User: The target is a DUF6894 domain-containing protein from Sphingomonadales: MADTYPPRSYYFHVRNGQGLIRDEEGQMVSPDKSIRQIAIEGARSVMAADVLEGFLDLSGQIEVDDDRHATILTVRFDEAIVMK

The starting antibody Fv is: VH: EVKLHQSGAELVNPGASVKISCKAPGYTYWDDFSEWVKQRPGHGLEWIGEIFMESGYTNYNEKFKDKATFTADTSSNTAYMQLSSLTSDDSAVYYCAKDTPFYWGQGTTVTVSS VL: DIELTQSPSSMYASLGERVTITCKASQDIGDGLNWFQQKPGKSPKTLIYHASELQDGVPSRFSGSGSGQDYSLIISSLEFEDMGIYYCLQGKSATLTFGGGTKLELK

In silico complex, binder last:
């Protein structure tokens, strides 16, 4: 049988020095996908946008909430990239 | 068909601890909750708590927060529940389950001798 | 905590009969309700998730309905293998809670 597992909603909030930017819509994620990898890619996207505006704040993080609104995973911006 | 495999039955003395394992053989994706459930003989189902395997996030039923401790080893797709300070009230069948889809282990019987 | 009240606590039914088991939540849980079947000596088996979605491998005579606070599990035509205890579980809140169970026995 093809993978028919029901997806679950997760919310990828951005916390930085100015507070929490909430993901109100959320994202449906299949249980065979890595929530951590999605959060890493989200962190990289935010940092890329910030760099385009002329700054980089490595103190930020992605806070992943489940559909019960508990924070189940946190990925710091400095964990999402390799500094060289 | 997905099946969770739990460690075998335990016969233990009061005051001891036991550690129950729950393994998801044959696949690699436990980016999900592992749930733990207690069933005393002749009683219904009681939720103990959960662990999110990838992050180690735990969420305990308040009733069990001083009784149960969850850990996870993602490299072996194995979740653990340790029960401490055992009494006769802890004699039960303990189940693990994964959340999505909701599949159950076969159960682990813990008997606390009197 | 969200309390789930199942009704009836036990019942007898005949083969081929339509059976309805209810689960009432103490507050709105949306589609956050699951149904399980447990046969003697066995682990529970998932029947319904998200209030109305049939789990793969479960016979189509099982269905779930309801929303808000009132939910039903329906067996359209009872089979011999349907004997056992049925539980609801809510997954809306941080603390998951089971209903008290409904024992279904053949007449």
């Amino acid at each position: 049988m093809a993978d028919t597992y029901p997806p679950r909603s997760y919310y990828f909030h951005v916390r930085n020095g100015q507070g929490l930017i909430r993901d109100e819509e959320g994202q449906m994620v299949s249980p065979d996908k890595s929530i951590r990898q999605i959060a890493i890619e989200g962190a990289r996207s935010v940092m890329a946008a910030d760099v385009l505006e002329g700054f980089l704040d490595l103190s930020g993080q992605i806070e992943v909430d489940d559909d019960r609104h508990a924070t189940i995973l946190t990925v710091r911006f400095d964990e999402a990239i390799v500094m060289k | 068909e997905v099946k969770l495999h739990q460690s075998g039955a335990e016969l233990v003395n009061p005051g001891a601890s036991v550690k129950i394992s729950c393994k998801a053989p044959g696949y690699t994706y436990w980016d999900d909750f592992s749930e733990w459930v207690k069933q005393r003989p002749g009683h219904g189902l009681e939720w103990i708590g959960e662990i999110f395997m990838e992050s180690g996030y735990t969420n305990y039923n308040e009733k069990f927060k001083d009784k149960a401790t969850f850990t996870a080893d993602t490299s072996s797709n194995t979740a653990y529940m340790q029960l401490s300070s055992l009494t006769s009230d802890d004699s039960a069948v303990y189940y693990c389950a994964k959340d999505t889809p909701f599949y159950w282990g076969q159960g682990t019987t813990v008997t606390v001798s009197s | 905590d969200i309390e789930l009240t199942q009704s009836p606590s036990s019942m007898y039914a005949s083969l081929g009969e339509r059976v309805t088991i209810t689960c009432k939540a103490s507050q709105d849980i949306g589609d956050g309700l699951n149904w399980f079947q447990q046969k003697p000596g066995k682990s529970p088996k998932t029947l319904i998730y998200h209030a109305s979605e049939l789990q793969d491998g479960v016979p189509s005579r099982f269905s779930g309905s309801g929303s808000g606070q009132d939910y039903s599990l329906i067996i359209s035509s009872l089979e011999f293998e349907d004997m056992g205890i049925y539980y609801c579980l809510q997954g809306k809140s941080a603390t998951l809670t089971f209903g008290g169970g409904t024992k279904l026995e053949l007449k």

Where is the site?

Model: It spans the target's N-terminal stretch through Tyr10, Val29 to Arg36, and a patch from Asp66 to Leu73. Numbering is sequential along each chain, and residues without a VH or VL label are the target's. All structures and outcomes here are computed, with no measured affinities behind them. Each trial mutates the template, the best design so far.

User: The starting design has no reliable pose to read contacts from. Does VH Asp32→Val + VL Ala94→Asp strengthen binding?

Model: Yes, in the prediction, and this becomes the template. VH Val32 packs against target Tyr5, while VL Asp94 only grazes Arg68 and Ala70. A nonpolar side chain plausibly suits the tyrosine ring better than a carboxylate, though neither mutation is tested alone.

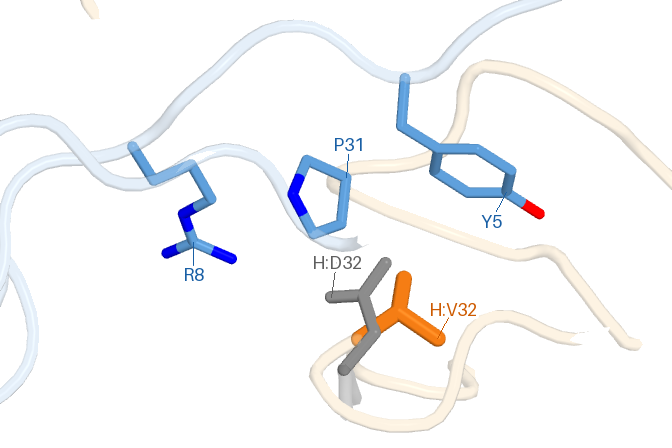
VH Asp32→Val near target Tyr5, Arg8 and Pro31, with the old side chain gray, the new one orange and target residues blue. In every panel, a dashed line is a polar contact in that particular model; a bond that most other predictions lack is treated as absent in the text.

User: Next is VH Trp30→Lys + VH Asp31→Ser. The tryptophan brushes target Pro31, and the aspartate packs on Ile35 and hydrogen-bonds to its backbone. What happens to binding?

Model: It likely goes up sharply, and both mutations stay. Both new residues form backbone-to-backbone hydrogen bonds with target Pro31. VH Lys30 lies against Lys33 and Ser34, and VH Ser31 bonds to the backbone of Lys33 and Ile35. CDR-H2 also gains contacts with Tyr10, Ser34 and Ile35. Shedding bulk and a negative charge may let CDR-H1 settle against the target's main chain.

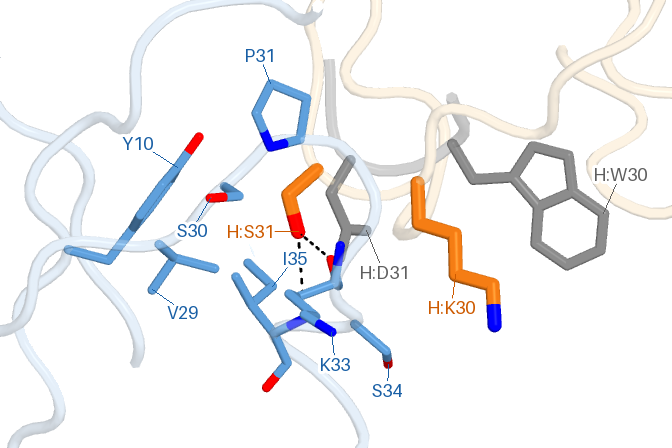
VH Trp30→Lys + VH Asp31→Ser beside target Pro31, Lys33, Ser34 and Ile35.

User: VH Phe52 packs on target Tyr10, Ile35 and Ile72; VH Ser55 bonds to Ile72's backbone and touches Leu73. Would I regret ordering VH Phe52→Ile + VH Ser55→Gly?

Model: Probably; predicted binding gets much worse, with no dependable pose. Losing both a ring in a hydrophobic patch and a hydroxyl may unseat CDR-H2.

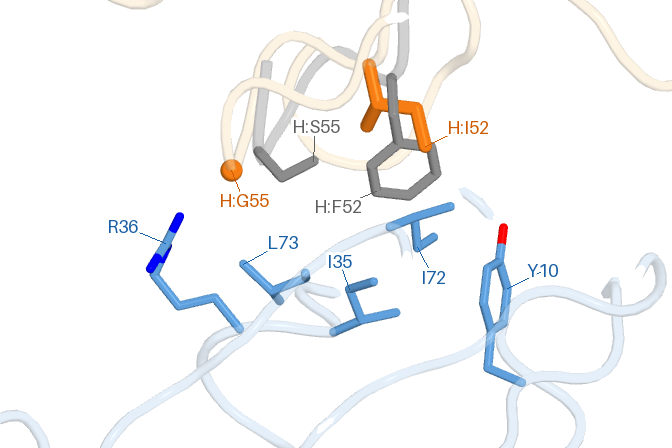
VH Phe52→Ile + VH Ser55→Gly overlaid on the template's pose, near target Tyr10, Ile35 and Ile72.

User: VH Glu50 forms a salt bridge with target Arg68, and VL Asp56 has no lasting contact. Is complex formation favoured by VH Glu50→Gln + VL Asp56→Lys?

Model: It is disfavoured in the model. VH Gln50 keeps a hydrogen bond to Arg68, and VL Lys56 pairs with target Asp3. The new salt bridge apparently fails to make up for the old one.

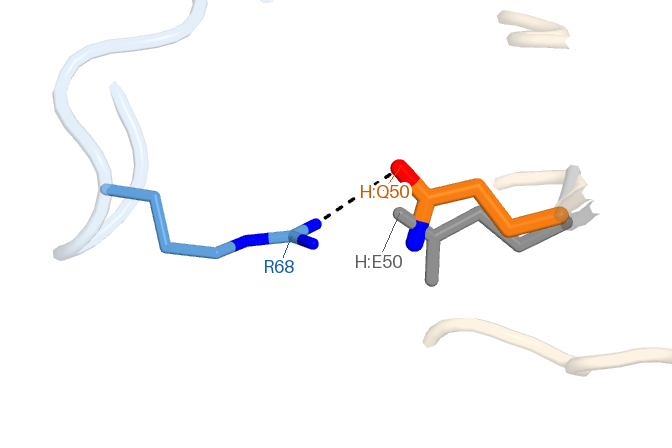
VH Glu50→Gln beside target Arg68.

User: VH Tyr29 skims target Asp3 and Pro31, and VL Gly91 skims Arg68. What does VH Tyr29→Leu + VL Gly91→His do to the complex?

Model: It is predicted to strengthen it, giving a new template. VH Leu29 packs on target Tyr5 as VH Val32 loses that contact, and VL His91 stays marginal. Leucine may fit against the ring more snugly.

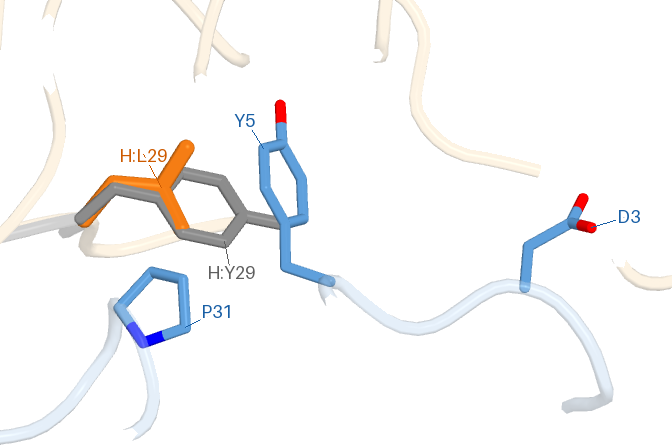
VH Tyr29→Leu near target Asp3, Tyr5 and Pro31.

User: VH Phe33 rests on target Arg8 and Asp66; VH Tyr103 packs on Thr4 and Tyr5 and bonds to Thr4's backbone. Does VH Phe33→Ile + VH Tyr103→Lys strengthen binding?

Model: No, predicted binding is far weaker and the pose becomes uncertain. Two flat aromatic surfaces disappear together, so either could be responsible.

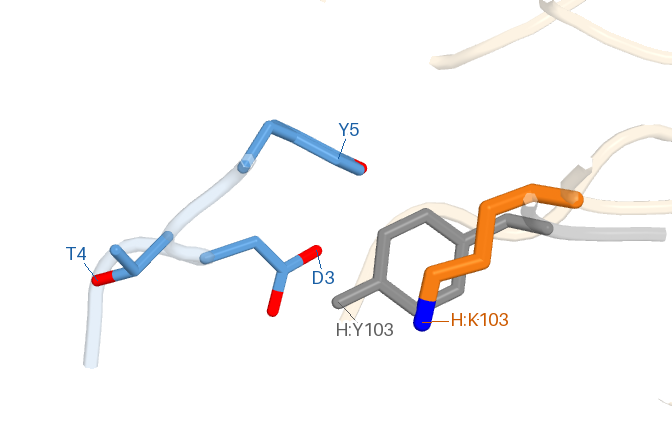
VH Tyr103→Lys near target Asp3, Thr4 and Tyr5.

User: What happens with VH Phe52→Trp + VH Glu54→Leu? The phenylalanine sits in its hydrophobic patch, while the glutamate hydrogen-bonds to target Ser34 and the backbone of Ile35 and Arg36.

Model: Binding likely drops steeply, and no clear pose emerges. Leucine cannot accept those hydrogen bonds, and tryptophan may be too large.

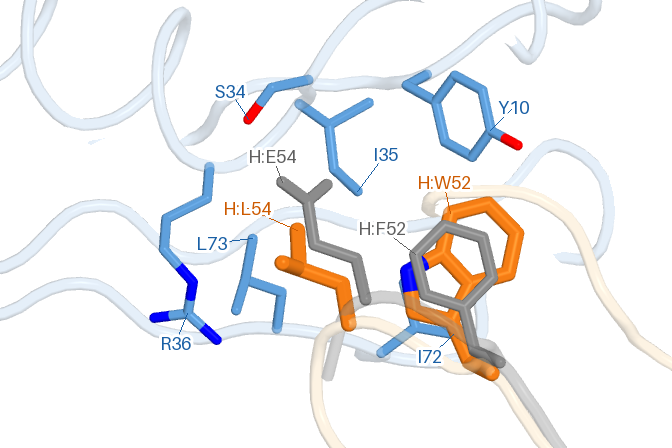
VH Phe52→Trp + VH Glu54→Leu overlaid on the template's pose, near target Tyr10, Ser34, Ile35 and Arg36.

User: VH Tyr103 holds target Thr4 and Tyr5, and VL Ser93 grazes Arg68. Would I regret VH Tyr103→Phe + VL Ser93→Val?

Model: Probably; modelled binding is much worse. VH Phe103 makes no steady contact, and VL Val93 now brushes target Ser34, suggesting a shifted pose. The tyrosine hydroxyl may matter, although the VL mutation could contribute.

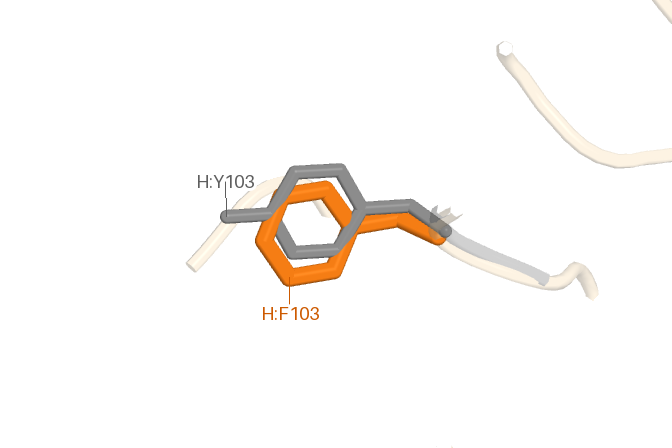
VH Tyr103→Phe, with the old binder overlaid on the new pose and no target residue close enough to draw.

User: VH Ser31 hydrogen-bonds with target Tyr10, Pro31, Lys33 and Ile35, while VH Val32 just reaches Pro31. Is the complex favoured by VH Ser31→Asn + VH Val32→Leu?

Model: It is strongly disfavoured in the prediction. Of those bonds, VH Asn31 keeps only the one to Lys33. VH Leu32 packs on Tyr5 and Pro31, but VH Phe52 loses Ile35. The larger residues may push the loop out of register.

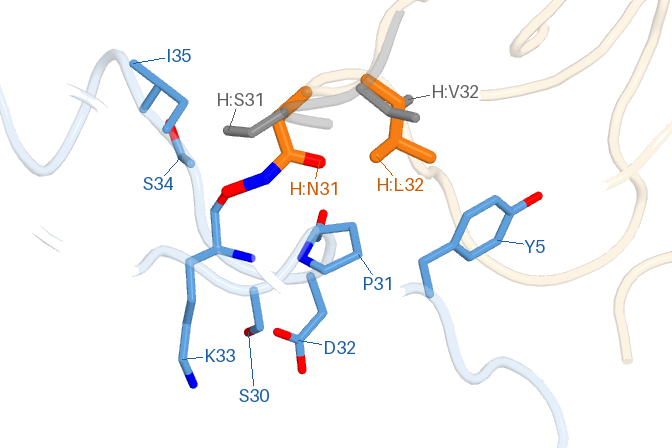
VH Ser31→Asn + VH Val32→Leu near target Tyr5, Pro31, Lys33 and Ile35.

User: What does VH Phe33→Val + VH Tyr103→Leu do? These are the rings on target Arg8 and Asp66, and on Thr4 and Tyr5.

Model: It greatly weakens the modelled complex, leaving no reliable pose. Hydrophobic character alone seems insufficient for this pair.

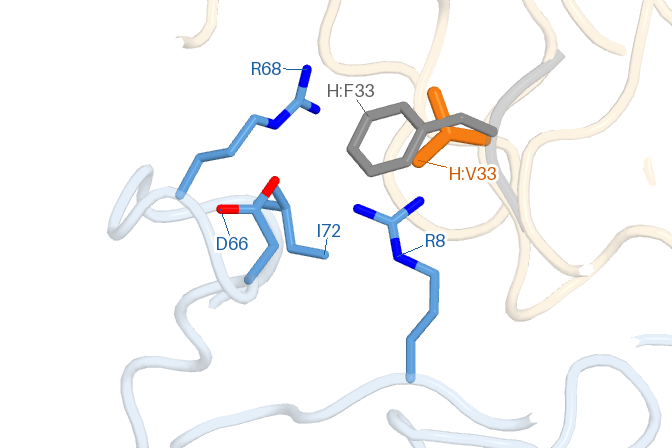
VH Phe33→Val overlaid on the template's pose, near target Arg8 and Asp66.

User: VH Ser55 contacts target Ile72 and Leu73, and VH Phe102 packs on Pro6. Does VH Ser55→Tyr + VH Phe102→Leu strengthen binding?

Model: No, computed binding is far weaker, with no settled pose. Tyrosine probably cannot reproduce serine's short-range bond to the backbone, though the lost ring may also count.

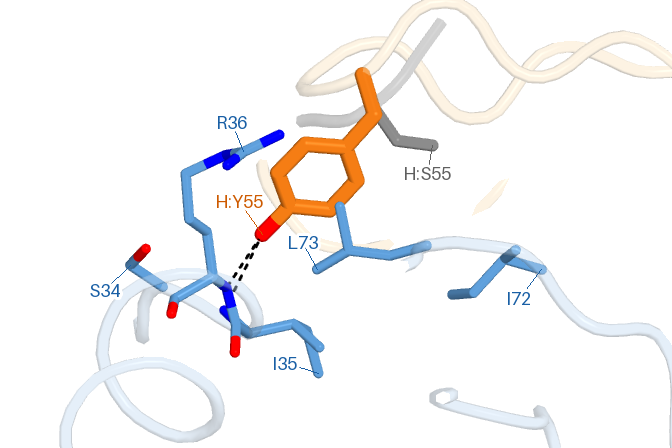
VH Ser55→Tyr near target Arg36, Ile72 and Leu73.

User: What happens with VH Phe52→Leu + VH Thr100→Leu? The originals pack on target Tyr10, Ile35 and Ile72, and on Arg8, respectively.

Model: Binding likely falls a long way, and the pose is unresolved. Leucine may underfill the phenylalanine's space, or crowd Arg8 from VH position 100.

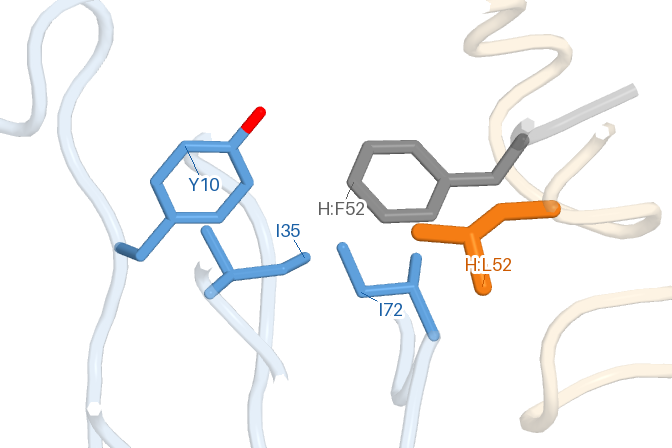
VH Phe52→Leu near target Tyr10, Ile35 and Ile72.

User: VH Phe33 lies on target Arg8 and Asp66, and VL Ser93 is at the fringe of Arg68. Would I regret VH Phe33→Glu + VL Ser93→Asn?

Model: Probably; predicted binding is much worse, without a trustworthy pose. Despite the nearby arginines, glutamate gives up the ring's packing and may be repelled by Asp66.

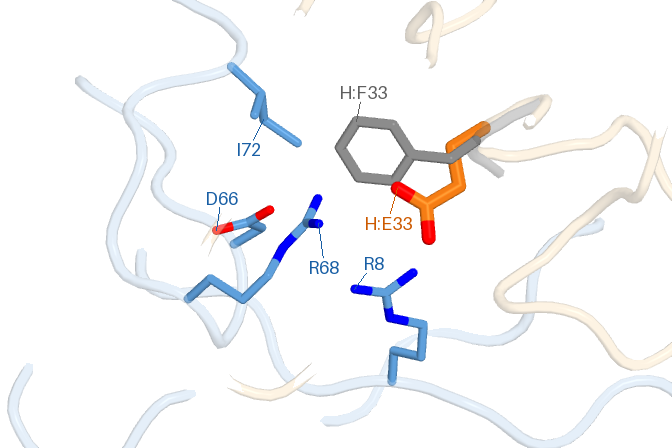
VH Phe33→Glu overlaid on the template's pose, near target Arg8, Asp66 and Arg68.

User: VH Thr28 grazes target Asp32, and VL Asp94 grazes Arg68 and Ala70. Is the complex favoured by VH Thr28→Ile + VL Asp94→Ser?

Model: Favoured, by prediction, so this becomes the template. Both positions stay peripheral, but VH Tyr27 now packs on target Asp32. CDR-H1 may sit a little better; the direct contacts explain little.

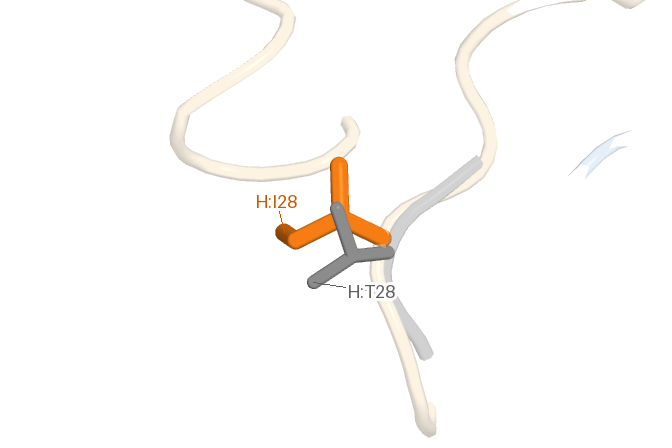
VH Thr28→Ile, with no target residue close enough to draw.

User: VH Leu29 packs on target Tyr5 and Pro31, while VL Gly32 has no stable contact. What does VH Leu29→Phe + VL Gly32→Ala do?

Model: It weakens the predicted complex. VH Phe29 keeps only Tyr5, and VL Ala32 still makes no steady contact. Packing also lapses between VH Tyr27 and Asp32, VH Ser31 and Pro31, and VH Tyr103 and Thr4. As with the original tyrosine, a ring may be too bulky here.

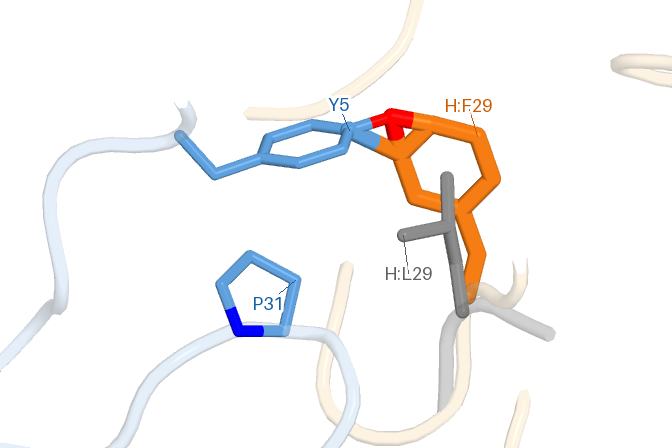
VH Leu29→Phe beside target Tyr5 and Pro31.

User: VH Phe102 now only brushes target Thr4, and VL Ser93 brushes Arg68. Does VH Phe102→His + VL Ser93→Ile strengthen binding?

Model: No, predicted binding stays about the same, and the template stands. VH His102 packs on Pro6, VL Ile93 remains marginal, and VL His91 gains a backbone hydrogen bond to Arg68. These edge positions seem to have some latitude.

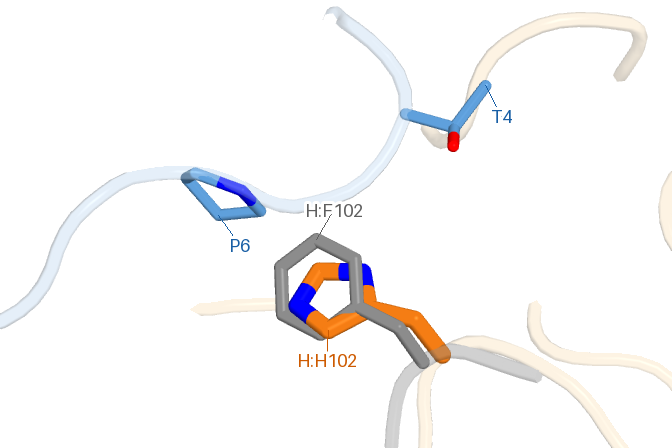
VH Phe102→His near target Thr4 and Pro6.

User: VH Phe52 still spans target Tyr10, Ile35 and Ile72, and VH Thr100 lightly touches Arg8. What happens with VH Phe52→Leu + VH Thr100→Asp?

Model: Binding likely goes far down. VH Leu52 retains only Ile72, and VH Asp100 forms no salt bridge with Arg8. Some packing appears elsewhere, but VH Ser31 and VH Glu54 lose their bonds to Ile35's backbone. Both trials with this leucine fare badly, suggesting that the ring supports the surrounding network.

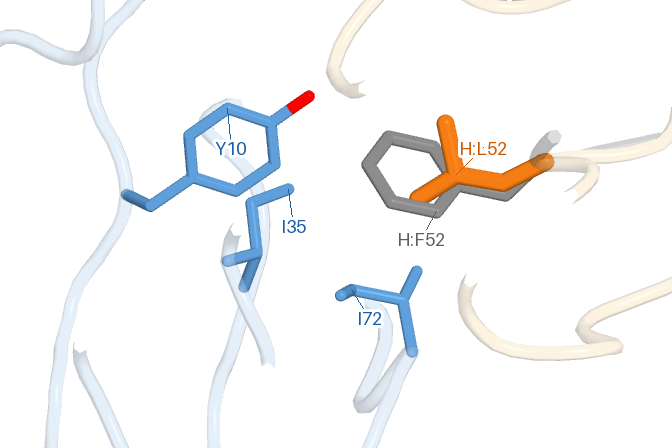
VH Phe52→Leu beside target Tyr10, Ile35 and Ile72.

User: Which design is best overall?

Model: The template made by VH Thr28→Ile + VL Asp94→Ser, which has a confident modelled interface and far better predicted binding than the start. It also carries VH Leu29, Lys30, Ser31 and Val32, and VL His91.

Its sequence is: VH: EVKLHQSGAELVNPGASVKISCKAPGYILKSVFSEWVKQRPGHGLEWIGEIFMESGYTNYNEKFKDKATFTADTSSNTAYMQLSSLTSDDSAVYYCAKDTPFYWGQGTTVTVSS VL: DIELTQSPSSMYASLGERVTITCKASQDIGDGLNWFQQKPGKSPKTLIYHASELQDGVPSRFSGSGSGQDYSLIISSLEFEDMGIYYCLQHKSSTLTFGGGTKLELK

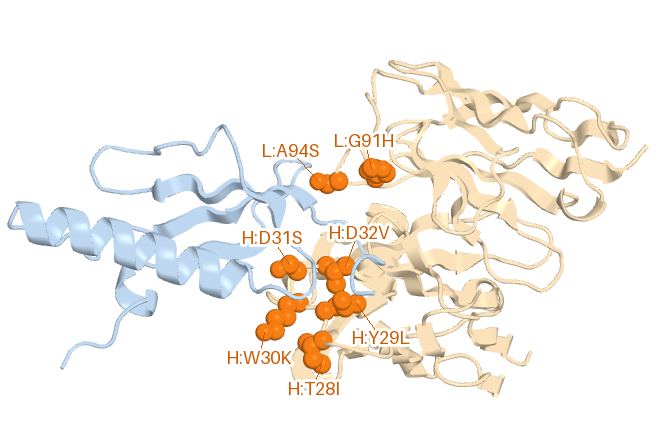
The final complex, with the target pale blue, the binder pale orange and side chains that differ from the start as orange spheres.

User: What does this target want from a binder?

Model: The predictions favour an interface carried by VH, though paired mutations make each residue's share an inference. CDR-H1 should hug the target's Pro31 to Ile35 backbone, with VH Lys30 and a small hydrogen-bonding VH Ser31, while aliphatic VH Leu29 covers Tyr5 and Pro31.

Aromatics are favoured at VH Phe52 against Tyr10, Ile35 and Ile72, VH Phe33 against Asp66, and VH Tyr103, hydroxyl included, at Thr4 and Tyr5. VH Glu54 and VH Ser55 supply hydrogen bonds to the target's backbone. Acidic VH Glu50 and VH Asp99 pair with Arg68 and Arg8, though the latter is never varied.

The predictions argue against replacing those aromatics, enlarging VH positions 29, 31 or 55, or removing the carboxylates at VH 50 and 54.